# An antibody interface with Bartonella inositol monophosphatase

The target was inositol monophosphatase from Bartonella, or possibly one domain of it. Its site combined a helical face, a neighboring strand and nearby loops, and the binder was an antibody Fv with a heavy chain (HC) and a light chain (LC).

Target sequence: MTETNEKKQYLHLVFGGELKNLKSNQFKNPDDLDVVGIFSSYQSAKEAWQAKAQSSVDNALQRYYIVDLHQFLDTETGDAE

Starting antibody: VH: QVQLQESGPGLVKPSETLSLTCTVSGFSISTGYWHWVRQAPGKGLEWLGVILGSGDSAYNTPFTSRLTISVDTSKNQFSLKLSSVTAADTAVYYCARSLYDAFEHWGQGTLVTVSS VL: EIVLTQSPDFQSVTPKEKVTITCRASQSVSPYLHWYQQKPDQSPKLLIKHTDTLESGIPSRFSGSGSGTDFTLTINSLEAEDAATYYCQQSYNYPDTFGQGTKLEIK

Computed backbone of the complex, before any changes:
Amino acid sequence: MTETNEKKQYLHLVFGGELKNLKSNQFKNPDDLDVVGIFSSYQSAKEAWQAKAQSSVDNALQRYYIVDLHQFLDTETGDAE
Amino acid sequence: QVQLQESGPGLVKPSETLSLTCTVSGFSISTGYWHWVRQAPGKGLEWLGVILGSGDSAYNTPFTSRLTISVDTSKNQFSLKLSSVTAADTAVYYCARSLYDAFEHWGQGTLVTVSS
Amino acid sequence: EIVLTQSPDFQSVTPKEKVTITCRASQSVSPYLHWYQQKPDQSPKLLIKHTDTLESGIPSRFSGSGSGTDFTLTINSLEAEDAATYYCQQSYNYPDTFGQGTKLEIK
Repeated sequence: MTETNEKKQYLHLVFGGELKNLKSNQFKNPDDLDVVGIFSSYQSAKEAWQAKAQSSVDNALQRYYIVDLHQFLDTETGDAE
Repeated sequence: QVQLQESGPGLVKPSETLSLTCTVSGFSISTGYWHWVRQAPGKGLEWLGVILGSGDSAYNTPFTSRLTISVDTSKNQFSLKLSSVTAADTAVYYCARSLYDAFEHWGQGTLVTVSS
Repeated sequence: EIVLTQSPDFQSVTPKEKVTITCRASQSVSPYLHWYQQKPDQSPKLLIKHTDTLESGIPSRFSGSGSGTDFTLTINSLEAEDAATYYCQQSYNYPDTFGQGTKLEIK
């Protein structure tokens, strides 16, 4: 541990996989997703996402996401919507 | 150079079916995403749905009961049928293509008027 | 459904000035946020995709930025030909949705 742990750590997960079809929002093989990595800045996550999006343009069902993990590490948020 | 062109009747009676075809040239319809978007006069853009060359499709929620999008790869065309139309369906209808998700190519649009 | 809210609805601007248009999403859509220009009686034209990527052939005075729910289109020295309506669009989840539009006029 290299710091006091009083600040939130903003982490961004990049992952993707092949969808079953356009309607279902379900992955064809959810146990075999492409976990690209976890990044400590949005900019580095976006760059990784961009590389994967560019490499998958020939497969209309291959889809990548950036997910903000800071709420995962938080105790509670008062979000409304 | 990809070109998309809408065609079909410009006047449709209430309760009937609106039917449009988008003819694609300069690129094969078997790859990419093929969209329908409409714009009522003086209003904003409304996404209707998408189809792949495989026939897999997704529709905007209010239209799931009335809308059919289909593809004919042998003619390099995709089409829209919207049943039970009312005056609220009067709009310019665009076909569009996306490579991944942004609409890089648009047809010129065709006005469809729903009127007695 | 992801709602996109643009601001302002309308802006009258002087040539050479910097123009900023915002788009706020009802949930995170990064990086799936795109910007279009539409002139009267014309089809929309893609300007910027994936938040900040300038489409080929679009002048460098156009730029995009933002993340999460808040996004901005910037015109960094307005020209007369830029008078148009501008739309943001998200493709994070179907249904795709558009903002309500921002109309720019030249003073």

Residues are numbered sequentially along each chain shown, not by an antibody convention. All structures and binding effects here were computed, not measured, and may be mistaken.

At the start, the HC lay against target loop residues N21, L22, K23 and A60, with its CDR3 reaching A53 and Y64. The LC covered target Y42, K46 and W49 on the helical face and R63 through I66 on the strand. Each variant was made from the running best and compared with it.

## HC CDR2 and the LC loops

HC D56T with LC D52Y gave a large predicted loss. In the starting design, HC D56 had rested against target N21 and L22 and hydrogen-bonded to the L22 backbone, while LC D52 had formed a salt bridge with target K46. The variant could not be placed reliably on the target, so its contacts were unknown. Removing either CDR2 aspartate might have caused the loss.

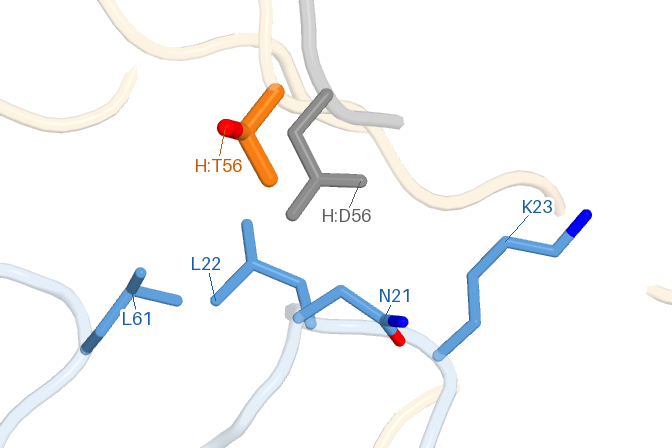
HC D56T is shown near target N21, L22, K23 and L61, with the old side chain gray, the new one orange and target residues blue. The close-ups each come from a single predicted structure, whose polar contacts are dashed; a bond that most other predictions lack is treated as absent in the text.

LC Y92L, in CDR3, was computed to be favorable and became the running best. Leucine kept the tyrosine's contact with target Y65, and its backbone gained a hydrogen bond to target R63, although LC Y32 lost its own bond to that arginine. The smaller side chain may have let the loop settle more comfortably against the strand.

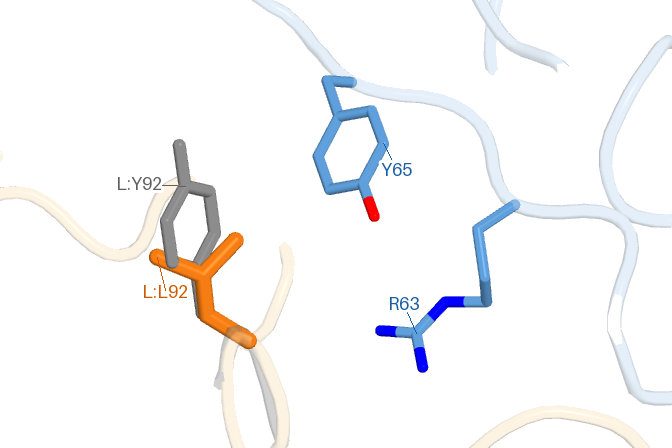
LC Y92L is shown beside target R63 and Y65.

HC A58Y with LC Y32F brought a predicted gain, and both edits were carried forward. HC Y58 reached target K23 as well as the L22 that alanine had touched. LC F32, lacking the hydroxyl, gave up hydrogen bonds to target W49 and the Y64 backbone and lay against W49 and Y65. Hydrogen bonding to target R63 shifted from LC S91 and L92 to HC Y33 and Y100. Better nonpolar packing was a plausible cause, but neither edit could be credited alone.

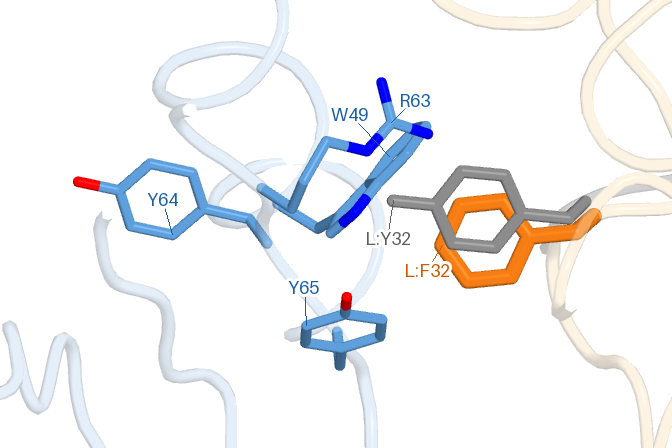
LC Y32F is shown among target W49, R63, Y64 and Y65.

HC Y58D left predicted binding about the same, so tyrosine stayed. Aspartate still touched target L22 and K23, with no salt bridge to the lysine. Apparently an aromatic ring was not required to make these contacts.

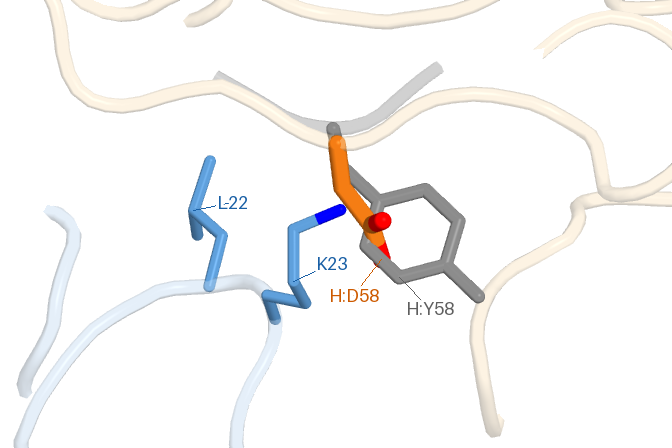
HC Y58D is shown next to target L22 and K23.

## HC CDR1, HC CDR3 and LC CDR2

HC T31R, in CDR1, was computed to be neutral and was not kept. Threonine had made no consistent contact, whereas arginine formed a salt bridge with target D58. An ion pair at the edge of an interface often barely repays the cost of shedding water and ordering a long side chain, which may have applied here.

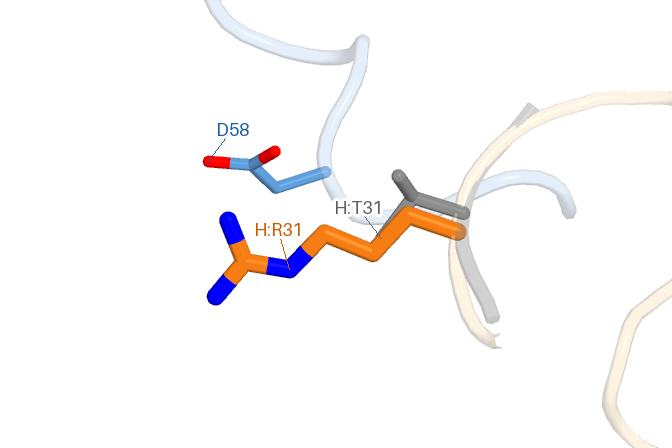
HC T31R is shown with target D58.

HC Y100K with LC T53E produced a predicted gain and became the running best. In CDR3, HC Y100 had leaned on target W49, A53 and R63 and hydrogen-bonded to R63 and Y64. Lysine instead bonded to the backbone of target S56, N59 and Q62 while lying along V57 and A60. Backbone carbonyl oxygens are natural partners for its charged tip.

In CDR2, LC T53 had only grazed target K46 and Q50, but glutamate made a salt bridge with the first and a hydrogen bond with the second. Target R63 exchanged its bond to HC Y33 for a salt bridge with HC D101, and HC Y33 gained contact with target L22. Either edit, or both, could have supplied the gain.

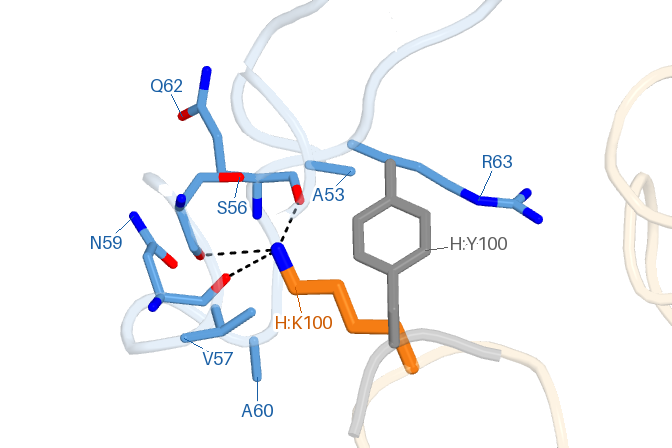
HC Y100K is shown with target A53, S56, V57, N59, A60, Q62 and R63.

HC K100Q with LC E53T was computed to be unfavorable. Glutamine bonded to the backbone of target A53 in place of lysine's partners, and threonine gave up the bonds to target K46 and Q50. The salt bridge from HC D101 to target R63 also disappeared. A new one between HC D56 and target K23 evidently did not compensate.

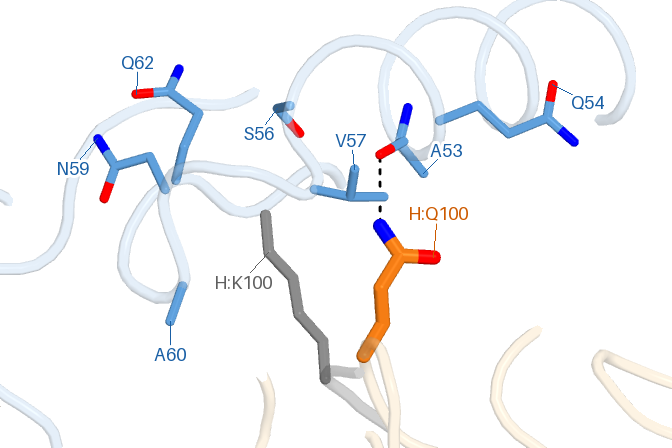
HC K100Q is shown near target A53, S56, V57, N59 and Q62.

HC K100E alone led to a predicted loss. Glutamate touched target V57 but made none of lysine's backbone hydrogen bonds, and HC D101 again parted from target R63. A carboxylate cannot donate hydrogen bonds to carbonyl oxygens, which probably made it a poor match for this loop.

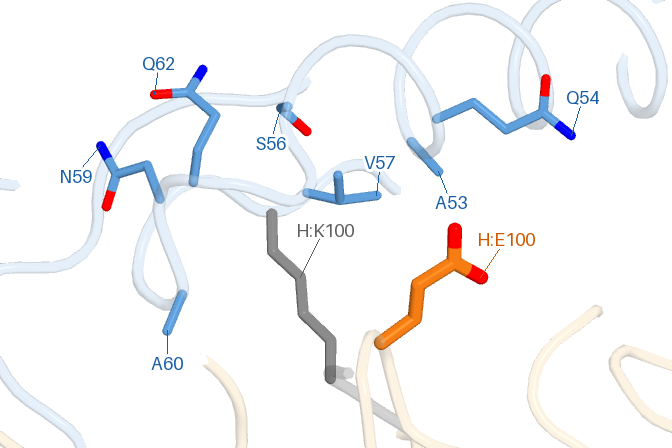
HC K100E is shown beside target S56, V57, N59, A60 and Q62.

## The surfaces around target L22, W49 and Y42

HC S57Y/Y58W made no appreciable difference to predicted binding and was set aside. HC Y57 replaced serine's hydrogen bonds to target K23 with packing, while HC W58 covered target L22 and K23 as tyrosine had. HC D56 also gained a salt bridge to that lysine. The larger rings seemed to trade one adequate arrangement for another.

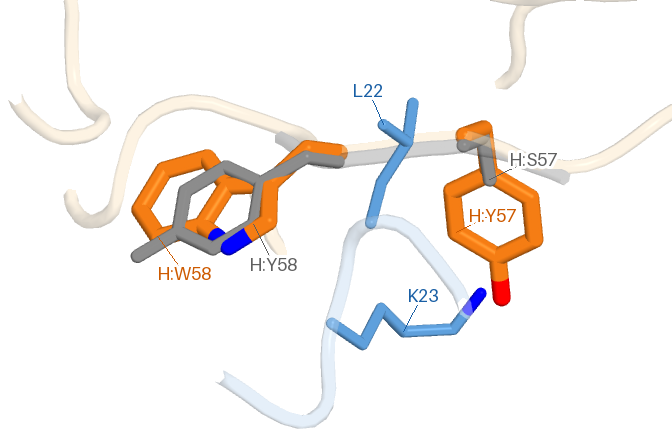
HC S57Y/Y58W is shown against target L22 and K23.

For HC Y33I, the computed effect was neutral, and the running best stood. Isoleucine still touched target A60 but lost tyrosine's hydrogen bond to its backbone and the contact with target L22. The salt bridge between HC D101 and target R63 went too, suggesting that its absence alone did not explain the losses with edits at HC 100.

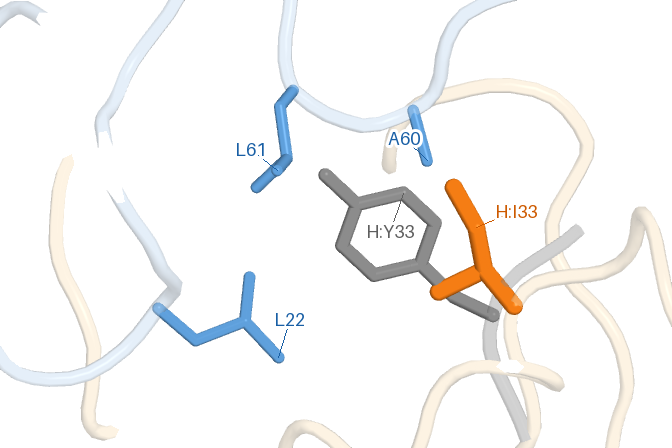
HC Y33I is shown near target L22, A60 and L61.

HC L52V with LC F32W was computed to be strongly unfavorable. Valine kept target L22 but touched A60 instead of L61, while tryptophan kept target W49 and Y65 but lost R63. HC S57 also lost a hydrogen bond to target K23. A shortened HC side chain or an oversized LC ring might have spoiled the fit, but these modest contact changes did not explain so large a loss.

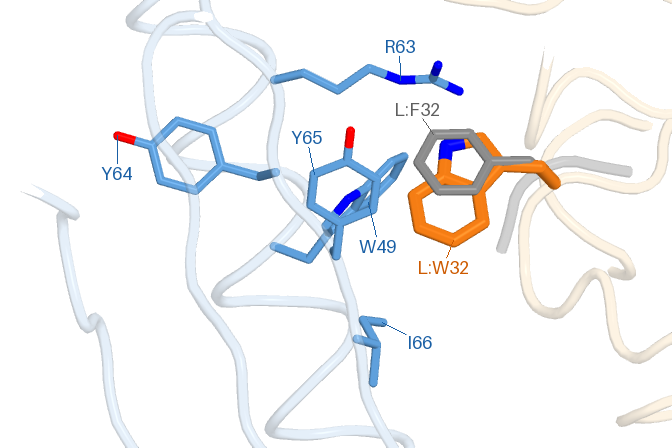
LC F32W is shown among target W49, R63, Y64, Y65 and I66.

LC S30F, in CDR1, yielded neither a predicted gain nor a loss, and serine was retained. Phenylalanine extended the contact from target Y42 to K46 and I66 as well. Covering more surface at this position was therefore not enough to improve the prediction.

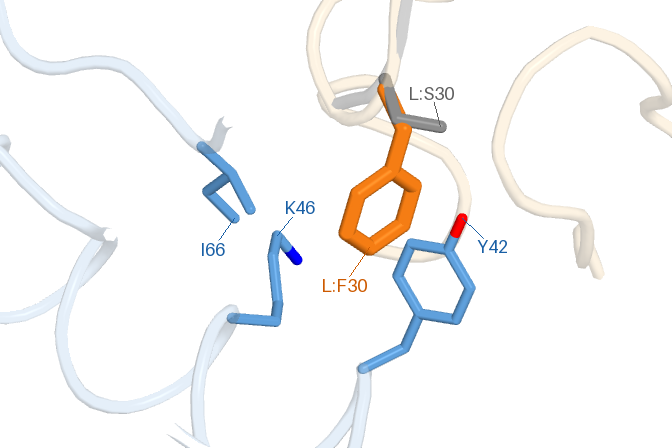
LC S30F is shown with target Y42, K46 and I66.

## HC CDR3 and the surrounding loops

HC K100N with LC E53T resulted in a predicted loss. Asparagine made no lasting contact with the target, perhaps because it was too short to reach the backbone that lysine had engaged. Threonine once more merely brushed target K46 and Q50. Since both positions lost contacts, their shares could not be separated.

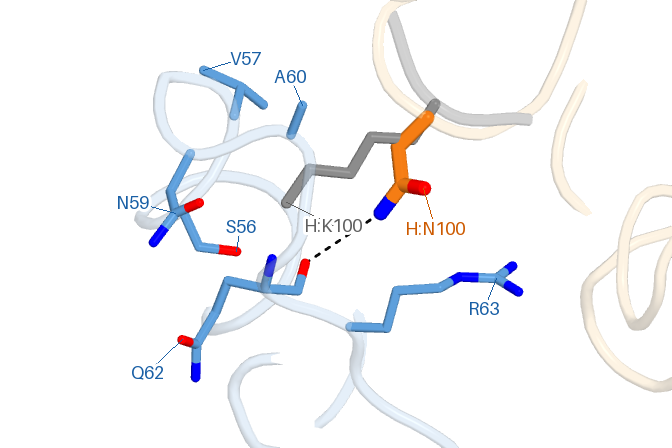
HC K100N is shown near target S56, V57, N59, A60, Q62 and R63.

HC K100L was computed to be unfavorable. Leucine lay against target A53 and V57, but its side chain offered no hydrogen bonds to the loop. Hydrocarbon contact apparently could not replace lysine's charged tip.

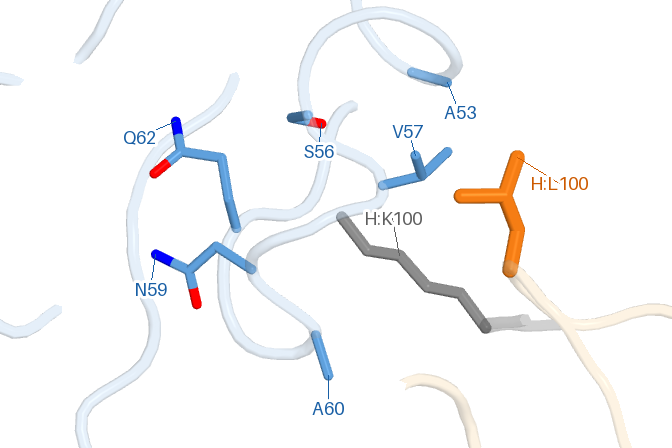
HC K100L is shown beside target A53, S56, V57, N59 and Q62.

With HC K100R came a predicted loss. Arginine preserved the positive charge and the bonds to the backbone of target S56, N59 and Q62, and even added one to A60. However, it lost lysine's packing against target V57 and A60, and HC Y33 lost contact with target L22. Charge and hydrogen bonding thus seemed insufficient: lysine's compact tip may have fitted where the broad, flat guanidinium group sat less well.

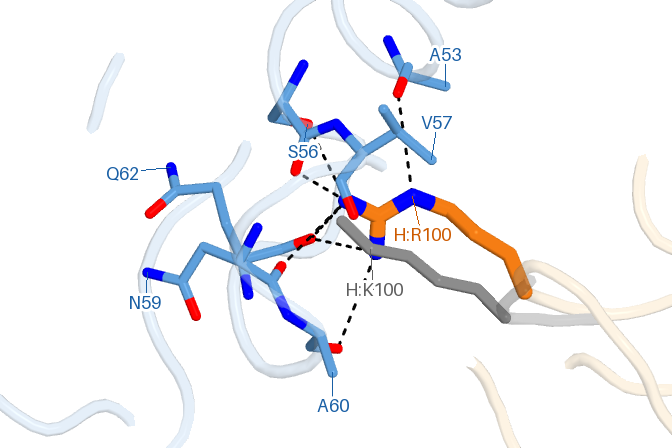
HC K100R is shown with target S56, V57, N59, A60 and Q62.

LC P31F/L92M was computed to be about neutral and was not adopted. Phenylalanine touched target K46, W49 and I66, just as proline had. Methionine only skimmed target Y65 and lacked the backbone hydrogen bond to target R63 that LC L92 had regained in the running best. New bonds from HC Y33 to target R63 and from HC K100 to target S56 may have offset this.

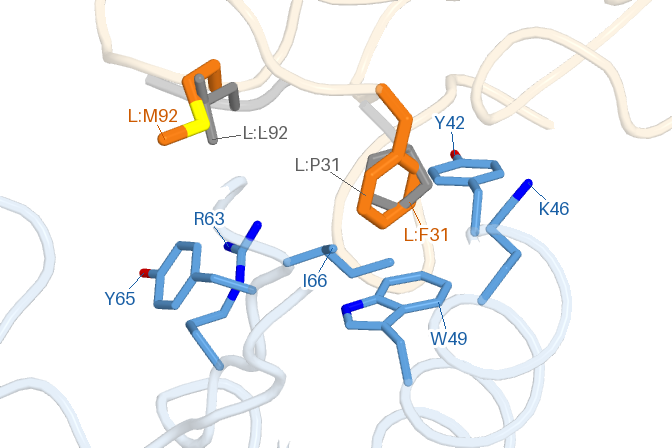
LC P31F/L92M is shown with target Y42, K46, W49, R63, Y65 and I66.

HC K100T with LC S30T gave a predicted loss. LC T30 kept serine's contact with target Y42, whereas HC T100 scarcely reached target V57 and made none of lysine's backbone bonds. The contacts pointed toward the HC edit, in line with the other lysine replacements, though it was not tested alone.

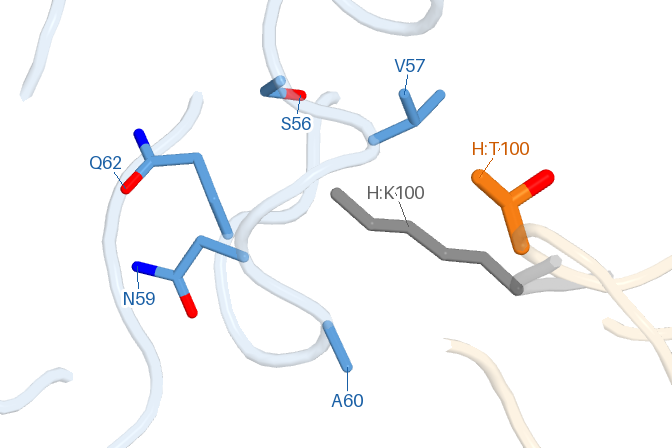
HC K100T is shown near target S56, V57, N59, A60 and Q62.

HC D56N with LC L92H was computed to be unfavorable. Asparagine reproduced aspartate's contacts with target N21 and L22. Histidine kept the backbone bond to target R63 but no longer rested on Y65. The cause could have been that lost packing or the removal of a negative charge near target K23.

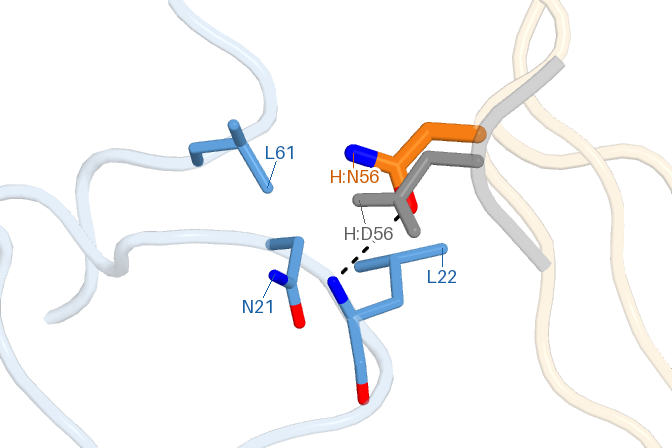
HC D56N is shown beside target N21, L22 and L61.

## The whole interface

The overall best design carried HC A58Y/Y100K and LC Y32F/T53E/Y92L. It showed a large predicted gain over the start, and its interface was modelled with confidence.

Final antibody: VH: QVQLQESGPGLVKPSETLSLTCTVSGFSISTGYWHWVRQAPGKGLEWLGVILGSGDSYYNTPFTSRLTISVDTSKNQFSLKLSSVTAADTAVYYCARSLKDAFEHWGQGTLVTVSS VL: EIVLTQSPDFQSVTPKEKVTITCRASQSVSPFLHWYQQKPDQSPKLLIKHTDELESGIPSRFSGSGSGTDFTLTINSLEAEDAATYYCQQSLNYPDTFGQGTKLEIK

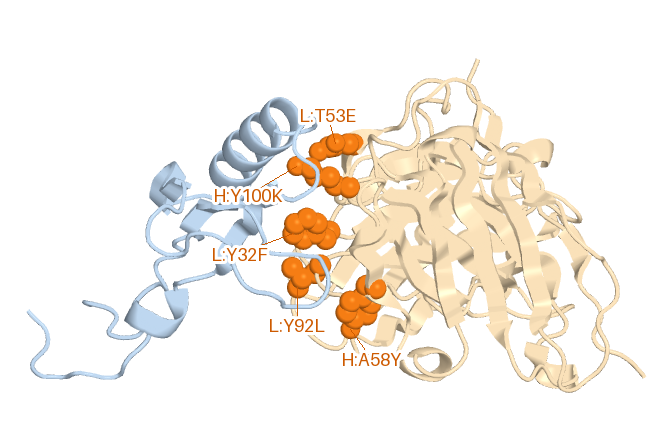
The final complex is shown with the target pale blue, the binder pale orange and side chains that differ from the start as orange spheres.

The predictions most clearly favored lysine at HC 100, where it combined bonds to the backbone of target S56, N59 and Q62 with packing on V57 and A60. Glutamate, leucine and even arginine each fell short. Facing target K46 and Q50, the favored design had acidic residues at LC 52 and 53, although neither was tested alone.

Along target W49, R63 and Y65, the predictions favored moderately sized nonpolar side chains: leucine at LC 92 and, on evidence from paired edits, phenylalanine at LC 32. Around target L22, they supported keeping leucine at HC 52 and aspartate at HC 56. HC 31, 33, 57 and 58 and LC 30 and 31 tolerated other side chains, but further bulk or charge there brought no predicted gain.

The changes to avoid, by these predictions, were replacing HC K100, pairing HC D56N with LC L92H and, above all, removing the aspartates at HC 56 and LC 52 together or shortening HC 52 while enlarging LC 32.